# Mutating an Antibody Fv Against an XRE Family Regulator

The target was an XRE family transcriptional regulator from Methanomicrobiales, or possibly one domain of it.

Target sequence: MPRKNKAIVRRLMKKGFDARMSKHIKLVFMYNGCDTGIRTWVSHGTKEISDRLLSRMAEQLNLSRQQFLDLIDCRLDEAGLVAVYKEMHLL

The binder was an antibody Fv, which began as: VH: EVQLVQSGAEVKKPGASVKVSCKASGYNFGDFNIYWVRQAPGQGLEWIGEISTDNGSTNFNEKFKSRATLTVDTSTSTAYLELSSLRSEDTAVYYCARGPAMVYWGQGTLVTVSS VL: DIQMTQSPSSLSASVGDRVTITCKASQNEIAYDAWFQQKPGKAPKGLIYSTRILLSGVPSRFSGSGSGTDFTLTISSLQPEDFATYYCQQSSVFFITFGQGTKVEIK

This is the structural model for those sequences.
């Protein structure tokens, strides 16, 4: 699946993230209507995500790199993400 | 359990290089970044850089970019920091830490730079 | 670079006191913030990340809050084991910055 910045934002929004537009796009994970504090940034534009940004986004979302790839490649859905965060005691 | 075990203390002269190792165990080494942080005596924490353990890509604090090299050896699950052109100001405890959120830290490696 | 400025640099407090430490980012474009505790001779220990999420095993007397550029660590009732140095941390798109630290000492 393509991993352009716009596509990543759209996919994360379908998985419980709320997007705030500013100099960068801030993505905040919402759970039961509440801001969880789990968040990351994506640059505006249409370019492929770089390896540096991919690794940094995974870290900011408290995920392994593979878990983040599974999320943005749609192998991990919102329910799966919630389960991961609960196992980590983040929710 | 996740463990990060660092190499022992080093004493170096100005102008030399040092290489600190960080051996990881208890998890799949390629799943998480390794971060390097130092702390000079009586001072705060200073981020040096990080390495993506699956592909070797790096990200550095600009202060260190010209002198620091980060590498990994996946066959031994070990990360390395090499710092060259050492100065007395580089005297510090050097830590490795694992993502996410830097939850796991090595025990630290004291590097002393003196003439 | 985004700088993190902690206040105060040090404080003296008694067991049972409510302690508040603040951290201010120089820019409002940070993605992540966290708090660490460090005791002399030991590696830092994570307390709070993503502003208010307690790490496993961290006592509930620790709490975090904040938004934008302003972040706060609160210890609701200080205990003897809480005398330490505390650091805030931010993660922007590519860079990590720590605050200068706040030393919490016995009054």
């Amino acid at each position: 699946m393509p991993r352009k910045n716009k596509a990543i934002v759209r996919r994360l929004m379908k998985k419980g993230f709320d997007a705030r537009m500013s100099k960068h796009i801030k993505l905040v994970f919402m759970y039961n209507g509440c801001d969880t504090g789990i968040r990351t940034w994506v640059s505006h534009g249409t370019k492929e995500i770089s390896d540096r940004l991919l690794s940094r986004m995974a870290e900011q979302l408290n995920l392994s790199r593979q878990q983040f790839l599974d999320l943005i490649d749609c192998r991990l859905d919102e329910a799966g993400l919630v389960a991961v965060y609960k196992e980590m005691h983040l929710l | 359990e996740v463990q990060l075990v660092q190499s022992g203390a080093e004493v170096k002269k100005p102008g030399a290089s040092v290489k600190v190792s960080c051996k990881a165990s208890g998890y799949n080494f390629g799943d998480f970044n390794i971060y390097w942080v130092r702390q000079a005596p009586g001072q705060g924490l200073e981020w040096i850089g990080e390495i993506s353990t699956d592909n070797g890509s790096t990200n550095f604090n600009e202060k260190f970019k010209s002198r620091a090299t980060l590498t990994v050896d996946t066959s031994t699950s070990t990360a390395y920091l090499e710092l060259s052109s050492l100065r007395s100001e580089d005297t510090a405890v050097y830590y490795c830490a694992r993502g996410p959120a830097m939850v796991y830290w090595g025990q630290g490696t004291l590097v002393t730079v003196s003439s | 670079d985004i700088q993190m400025t902690q206040s105060p640099s040090s404080l003296s407090a008694s067991v049972g006191d409510r302690v508040t430490i603040t951290c201010k980012a120089s820019q409002n474009e940070i993605a992540y913030d966290a708090w660490f505790q460090q005791k002399p001779g030991k590696a830092p220990k994570g307390l709070i990340y993503s502003t208010r999420i307690l790490l496993s095993g961290v006592p509930s007397r620790f709490s975090g809050s904040g938004s934008g550029t302003d972040f706060t660590l609160t210890i609701s009732s200080l205990q003897p084991e809480d005398f330490a140095t505390y650091y805030c941390q931010q993660s922007s798109v590519f860079f990590i910055t720590f605050g200068q630290g706040t030393k919490v000492e016995i009054k």

The site centred on a target helix bearing Arg52, Arg56, Glu59 and Gln60. Target Arg39, Trp41 and nearby loops faced the light chain, while target Ser64 and Arg65 faced the heavy chain. Residues are numbered sequentially along each chain. All structures and binding changes described here were computational predictions, not experimental observations.

## The light-chain loops

The first candidate combined light-chain Glu29 to Met with light-chain Thr51 to Gln, and its modelled complex appeared less stable than the starting one. Glu29 had rested against target Lys23 and Trp41, and Thr51 had hydrogen-bonded to target Arg39. Losing polar partners suited to those basic residues may have mattered, but no reliable structure emerged to show it. Both mutations were dropped.

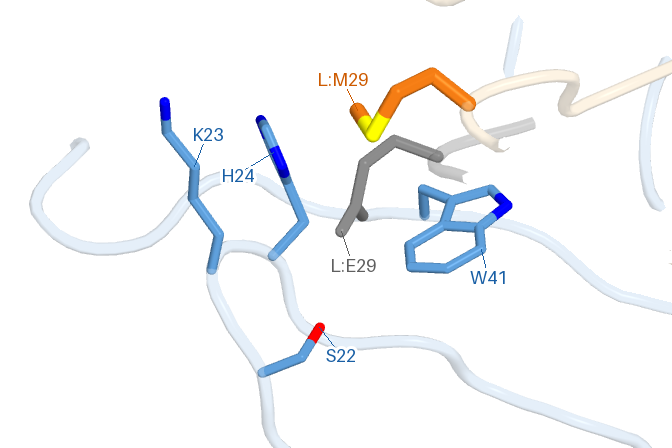
Light-chain Glu29 to Met near target Lys23 and Trp41, with the old side chain gray, the new one orange and target residues blue. These views use one predicted model apiece and draw its polar contacts as dashes; the text follows the consensus of the predictions, so the two can differ.

The light-chain Val93 to Asp variant was predicted to keep its affinity. Packing against target His24 became a hydrogen bond, and the new residue made a backbone bond to target Arg56. Light-chain Ser50 also gained hydrogen bonds, but losses elsewhere, including bonds to target Ser55 and Trp41, may have cancelled the benefit. The starting design was retained.

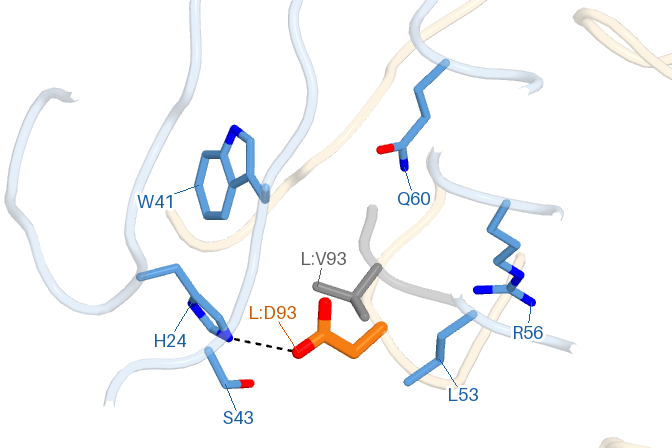
Light-chain Val93 to Asp, with target His24, Trp41 and Arg56.

For light-chain Ser50 to Gly with light-chain Ser92 to Val, the predicted binding outlook was likely neutral. Ser50 had only grazed the target, leaving little to lose. Val92 lacked its predecessor's backbone hydrogen bonds to target Arg56 and Gln60, and the contacts did not explain why this was tolerated. Neither mutation was kept.

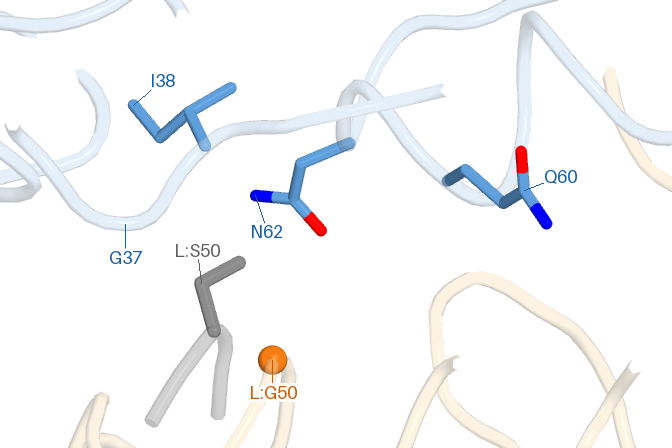
Light-chain Ser50 to Gly, beside target Gly37, Ile38, Gln60 and Asn62.

As for light-chain Tyr32 to Trp, the antibody was expected to bind about as well as before. The larger ring still lay against target Gln60 and also reached Glu59, but other light-chain packing against target Ile38 and Arg52 disappeared. The exchange seemed even, and the tyrosine stayed.

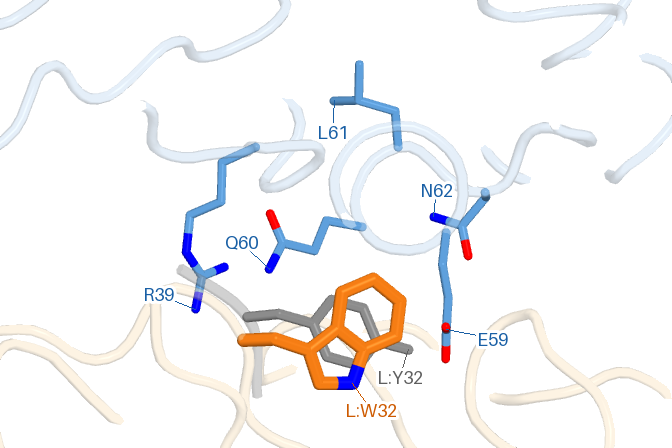
Light-chain Tyr32 to Trp, with target Glu59 and Gln60.

As far as predicted binding went, the light-chain trio of Ser92 to Asp, Val93 to Asp and Phe94 to Tyr was beneficial. Asp92 kept a backbone hydrogen bond to target Arg56 but not to Gln60, Asp93 made one to target Arg52, and Tyr94 largely gave up the phenylalanine's contacts. Light-chain Glu29 gained a salt bridge with target Lys26. A more acidic loop plausibly suited this basic surface, although Asp93 alone had been neutral. All three mutations were carried forward.

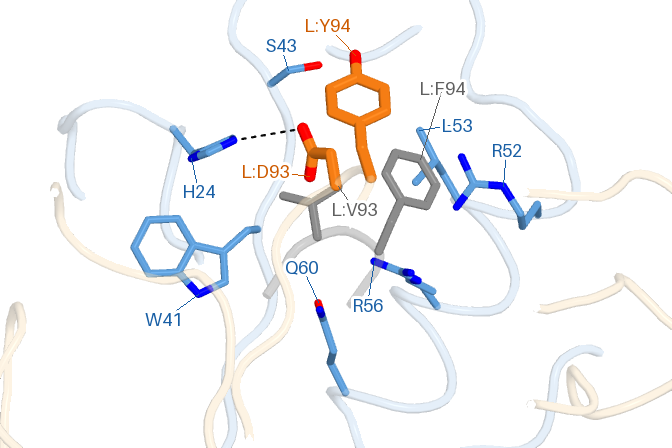
Light-chain Val93 to Asp and Phe94 to Tyr, with target His24, Arg52, Leu53 and Arg56.

## Both chains around the central helix

Carrying heavy-chain Asp54 to Ser and heavy-chain Pro100 to Leu, the modelled complex appeared more stable than that of the best design so far. Ser54 surrendered a salt bridge with target Arg65 but removed a negative charge from beside target Asp51. Whereas Pro100 had packed only against target Glu59, Leu100 spanned Arg56, Glu59 and Gln60 and made a backbone hydrogen bond to Glu59. Reduced repulsion, broader packing or both could have been responsible, and the pair was adopted.

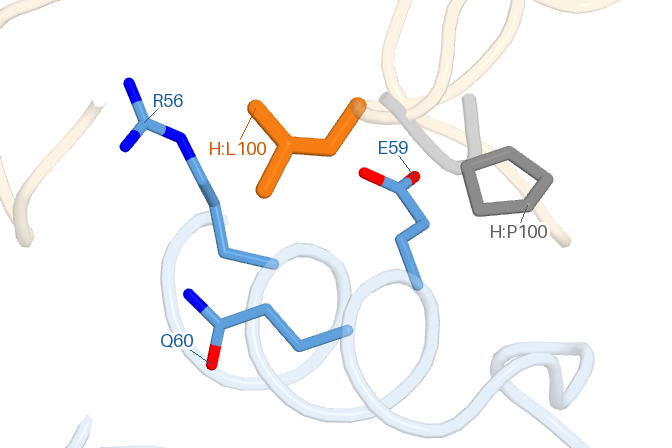
Heavy-chain Pro100 to Leu near target Arg56, Glu59 and Gln60, with the old binder laid onto the new pose.

The variant with light-chain Ala31 to Val and light-chain Ile96 to Met kept its computed affinity. Val31 reached target His24 as well as Trp41. Met96 and heavy-chain Leu100 lost packing against target Arg56, while light-chain Ser91 gained a hydrogen bond to it. These shifts apparently balanced, and the candidate was set aside.

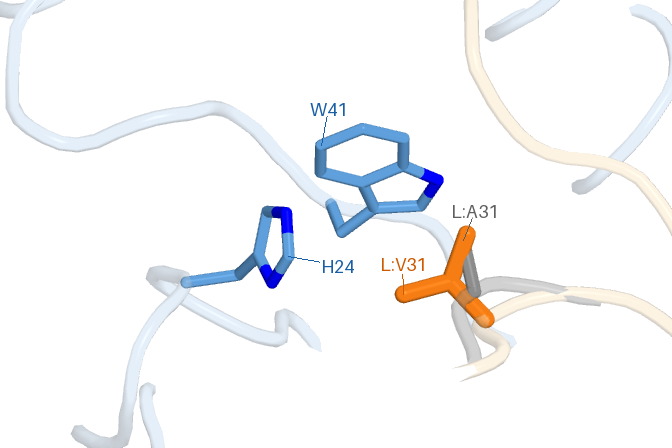
Light-chain Ala31 to Val, beside target His24 and Trp41.

With heavy-chain Tyr35 to Thr and light-chain Asp93 to Asn, the predicted outlook was strongly negative. Tyr35 had hydrogen-bonded to target Glu59, whereas the much shorter threonine made no lasting contact, and neighbouring heavy-chain residues lost contacts too. Asn93 found new partners in target Trp41, Leu53 and Arg56 but carried no charge. The missing tyrosine was a plausible cause, though its effect was not isolated. Both mutations were discarded.

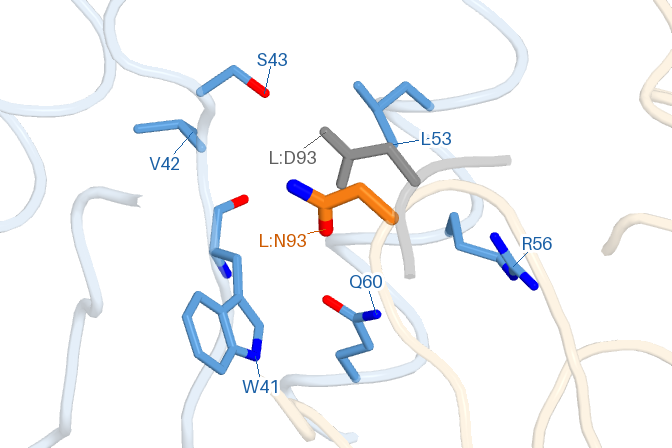
Light-chain Asp93 to Asn, with target Trp41, Ser43, Leu53 and Arg56.

As for heavy-chain Asn59 to His with light-chain Ser91 to Asn, the antibody was predicted to bind worse. His59 lay against target Arg52 as the asparagine had, and Asn91 added a hydrogen bond to target Gln60. However, light-chain Asp33 lost its salt bridge with target Arg39, and light-chain Asp92 and Asp93 lost their backbone bonds to the helix. These indirect losses probably outweighed the gains, and the pair was not kept.

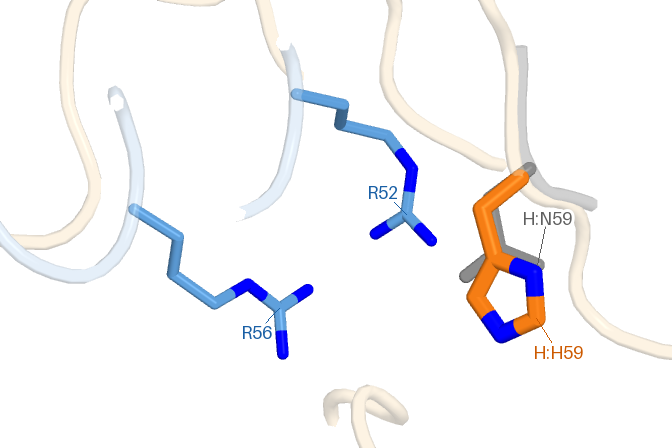
Heavy-chain Asn59 to His, near target Arg52 and Arg56.

In terms of modelled binding, heavy-chain Ser52 to Asp with heavy-chain Leu100 to Val was detrimental. Asp52 gained a hydrogen bond to the backbone of target Arg52 and a salt bridge with target Arg65. The shorter Val100 held on to target Glu59 but no longer packed against Arg56 or Gln60. That lost reach, or a new acid in the vicinity of target Asp51, may have been the cost. Neither mutation went forward.

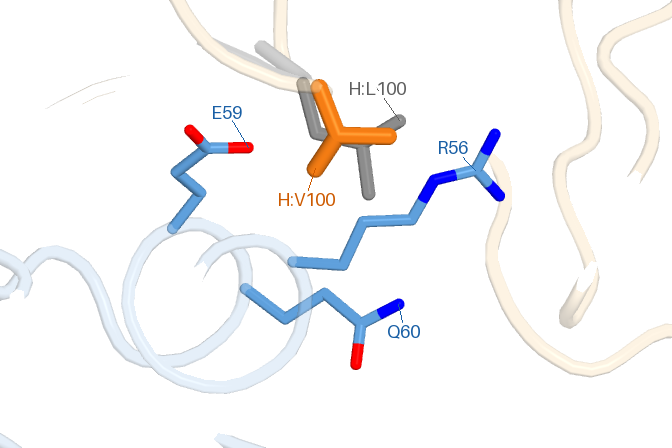
Heavy-chain Leu100 to Val, with target Arg56, Glu59 and Gln60.

## The first and second loops of each chain

Carrying heavy-chain Ser57 to Lys, light-chain Ile30 to Pro and light-chain Arg52 to Asn, the complex was computed to be far less stable than that of the best design so far. None of the new residues engaged the target consistently. The clearest loss was light-chain Arg52's salt bridge and hydrogen bond with target Asp35. The lysine may also have been repelled by target Arg52, and the proline may have constrained its loop. All three were rejected.

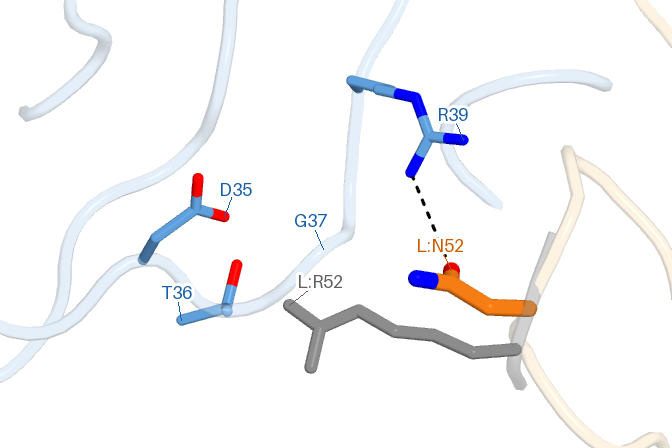
Light-chain Arg52 to Asn, beside target Asp35, Thr36, Gly37 and Arg39.

The variant with heavy-chain Gly30 to Thr and heavy-chain Ser52 to Ala gained predicted affinity. Thr30, like the glycine, only brushed target Arg65, and Ala52 lost the serine's packing against target Arg52 in this model. Across the interface, light-chain Glu29 gained a hydrogen bond to target His24. The local contacts did not explain the improvement, but both mutations were carried forward.

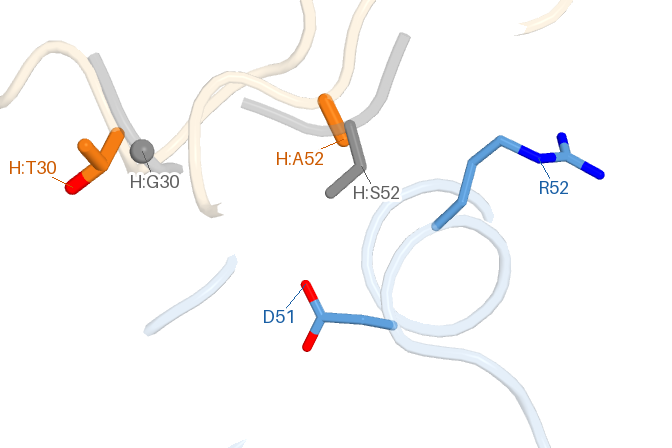
Heavy-chain Ser52 to Ala and Gly30 to Thr, with target Asp51 and Arg52.

For heavy-chain Asn33 to Phe, heavy-chain Ser54 to Asn and light-chain Ser50 to Asp, the computed outlook was strongly negative. The original residues had hydrogen-bonded to target Glu59, Asp51 and Arg39, respectively. Each replacement was larger and might have crowded these close approaches, but the complex could not be modelled with enough certainty to tell. The candidate was dropped.

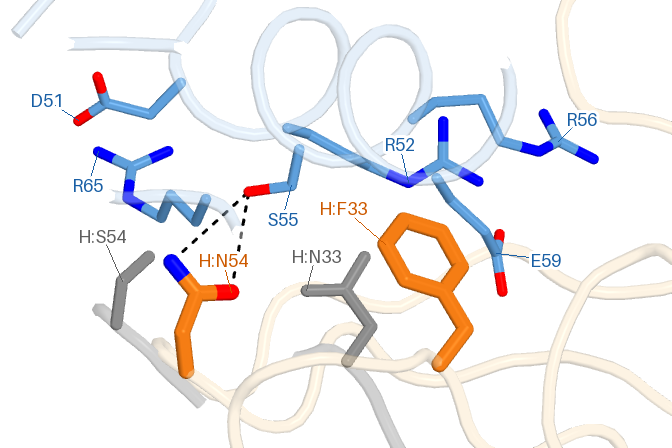
Heavy-chain Asn33 to Phe and Ser54 to Asn, near target Asp51, Glu59 and Arg65.

As for heavy-chain Ser57 to Glu, the antibody was expected to bind better. The serine had scarcely reached target Arg52. The longer, acidic glutamate packed against that arginine, formed a salt bridge with it, and hydrogen-bonded to target Ser50 and the backbone of Asp51 and Arg52. Reach and complementary charge together offered a likely explanation, consistent with the poor showing of the candidate that had lysine here. Glu57 was adopted.

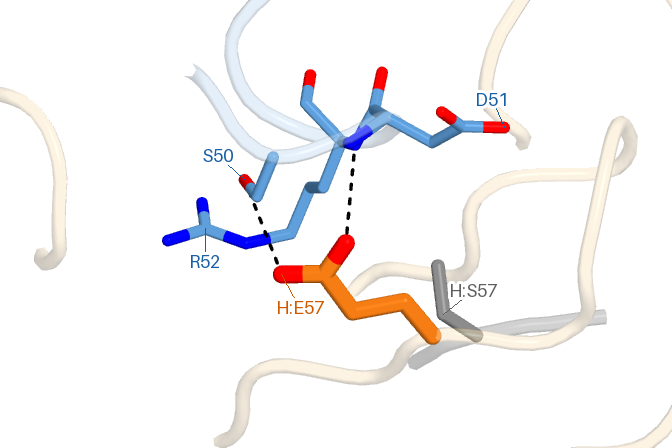
Heavy-chain Ser57 to Glu, with target Ser50, Asp51 and Arg52.

As far as predicted binding went, heavy-chain Tyr35 to Trp with light-chain Tyr32 to Leu was highly detrimental. Tyr35 had hydrogen-bonded to target Arg56 and Glu59, but tryptophan, bulkier and without a hydroxyl, held neither. Leu32 lost the ring's packing against target Gln60. The two effects could not be separated, although aromatic character alone seemed insufficient to preserve the contacts of heavy-chain position 35. Both tyrosines stayed.

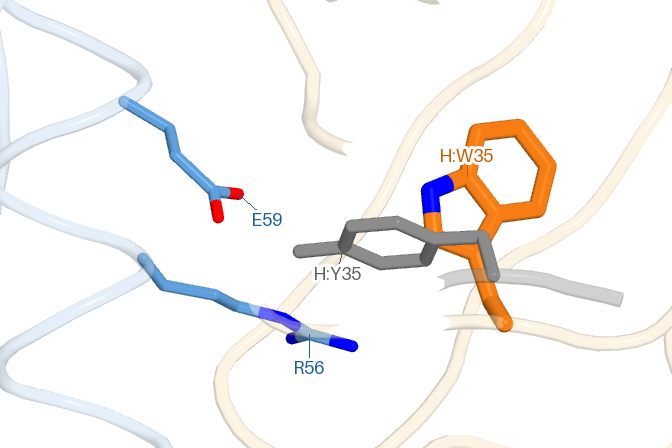
Heavy-chain Tyr35 to Trp, beside target Arg56 and Glu59.

## The flanks of the site

Carrying heavy-chain Asp31 to Gln, the modelled complex appeared less stable than that of the best design so far. Glutamine preserved the hydrogen bonds to the backbone of target Arg65 and Gln66, but its packing moved from target Ser64 to Gln66. A short acid may have better suited the start of this helix, where exposed backbone amides tend to favor negative charge. Asp31 was retained.

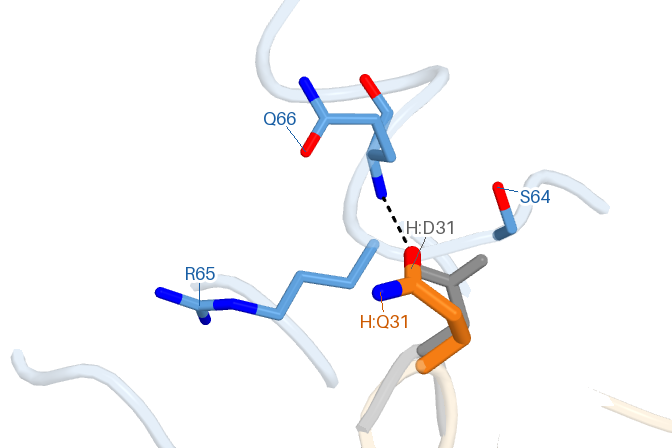
Heavy-chain Asp31 to Gln, with target Ser64, Arg65 and Gln66.

The light-chain Ile30 to Lys variant was predicted to lose affinity. Isoleucine had only skimmed target Trp41, whereas lysine packed against target His24 and Trp41 and hydrogen-bonded to Ser43. Yet light-chain Ala31, Asp92 and Asp93 all lost interactions with that tryptophan, suggesting that the lysine displaced more useful contacts than it supplied. The mutation was not kept.

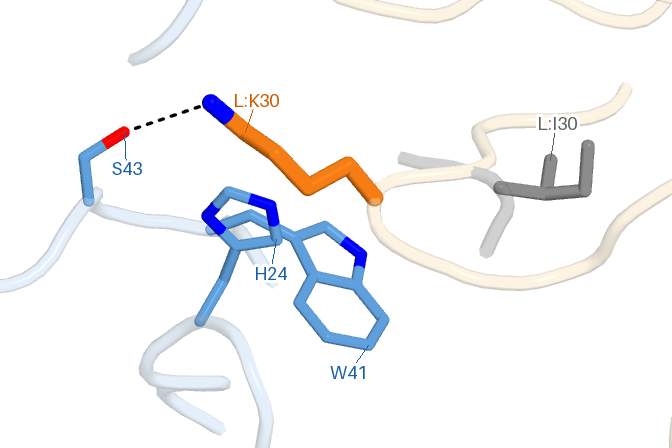
Light-chain Ile30 to Lys, near target His24, Trp41 and Ser43.

## The interface as a whole

The best design overall was the candidate that introduced heavy-chain Glu57: VH: EVQLVQSGAEVKKPGASVKVSCKASGYNFTDFNIYWVRQAPGQGLEWIGEIATSNGETNFNEKFKSRATLTVDTSTSTAYLELSSLRSEDTAVYYCARGLAMVYWGQGTLVTVSS VL: DIQMTQSPSSLSASVGDRVTITCKASQNEIAYDAWFQQKPGKAPKGLIYSTRILLSGVPSRFSGSGSGTDFTLTISSLQPEDFATYYCQQSDDYFITFGQGTKVEIK

It differed from the start by heavy-chain Thr30, Ala52, Ser54, Glu57 and Leu100, and light-chain Asp92, Asp93 and Tyr94. It was predicted to bind far better than the starting antibody, and its interface was modelled with confidence.

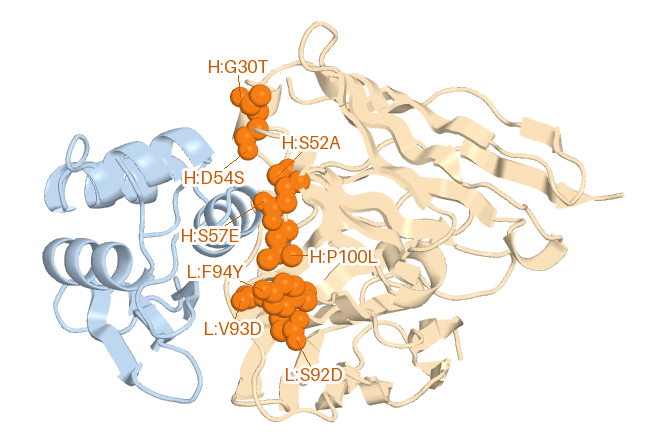
The whole final complex, with the target pale blue, the binder pale orange and side chains that differ from the start as orange spheres.

The predictions favored acidic side chains facing the target's arginines: heavy-chain Glu50 and Glu57 at the Arg52 and Arg56 patch, light-chain Asp92 and Asp93 nearby, and light-chain Asp33 at Arg39. The preference was local, since the best design met target Asp51 with a small neutral residue, heavy-chain Ser54, and target Asp35 with a basic one, light-chain Arg52. Single mutations gave the clearest support to a long acid at heavy-chain position 57 and a short one at heavy-chain position 31.

Along the central helix, the models favored a hydrogen-bonding tyrosine at heavy-chain position 35, leucine's reach at heavy-chain position 100 and an aromatic ring at light-chain position 32, although this evidence came mostly from combined mutations. They argued against replacing heavy-chain Tyr35, breaking the salt bridges to target Asp35 and Arg39, or crowding the light-chain residues around target Trp41, even when the new side chain made contacts of its own.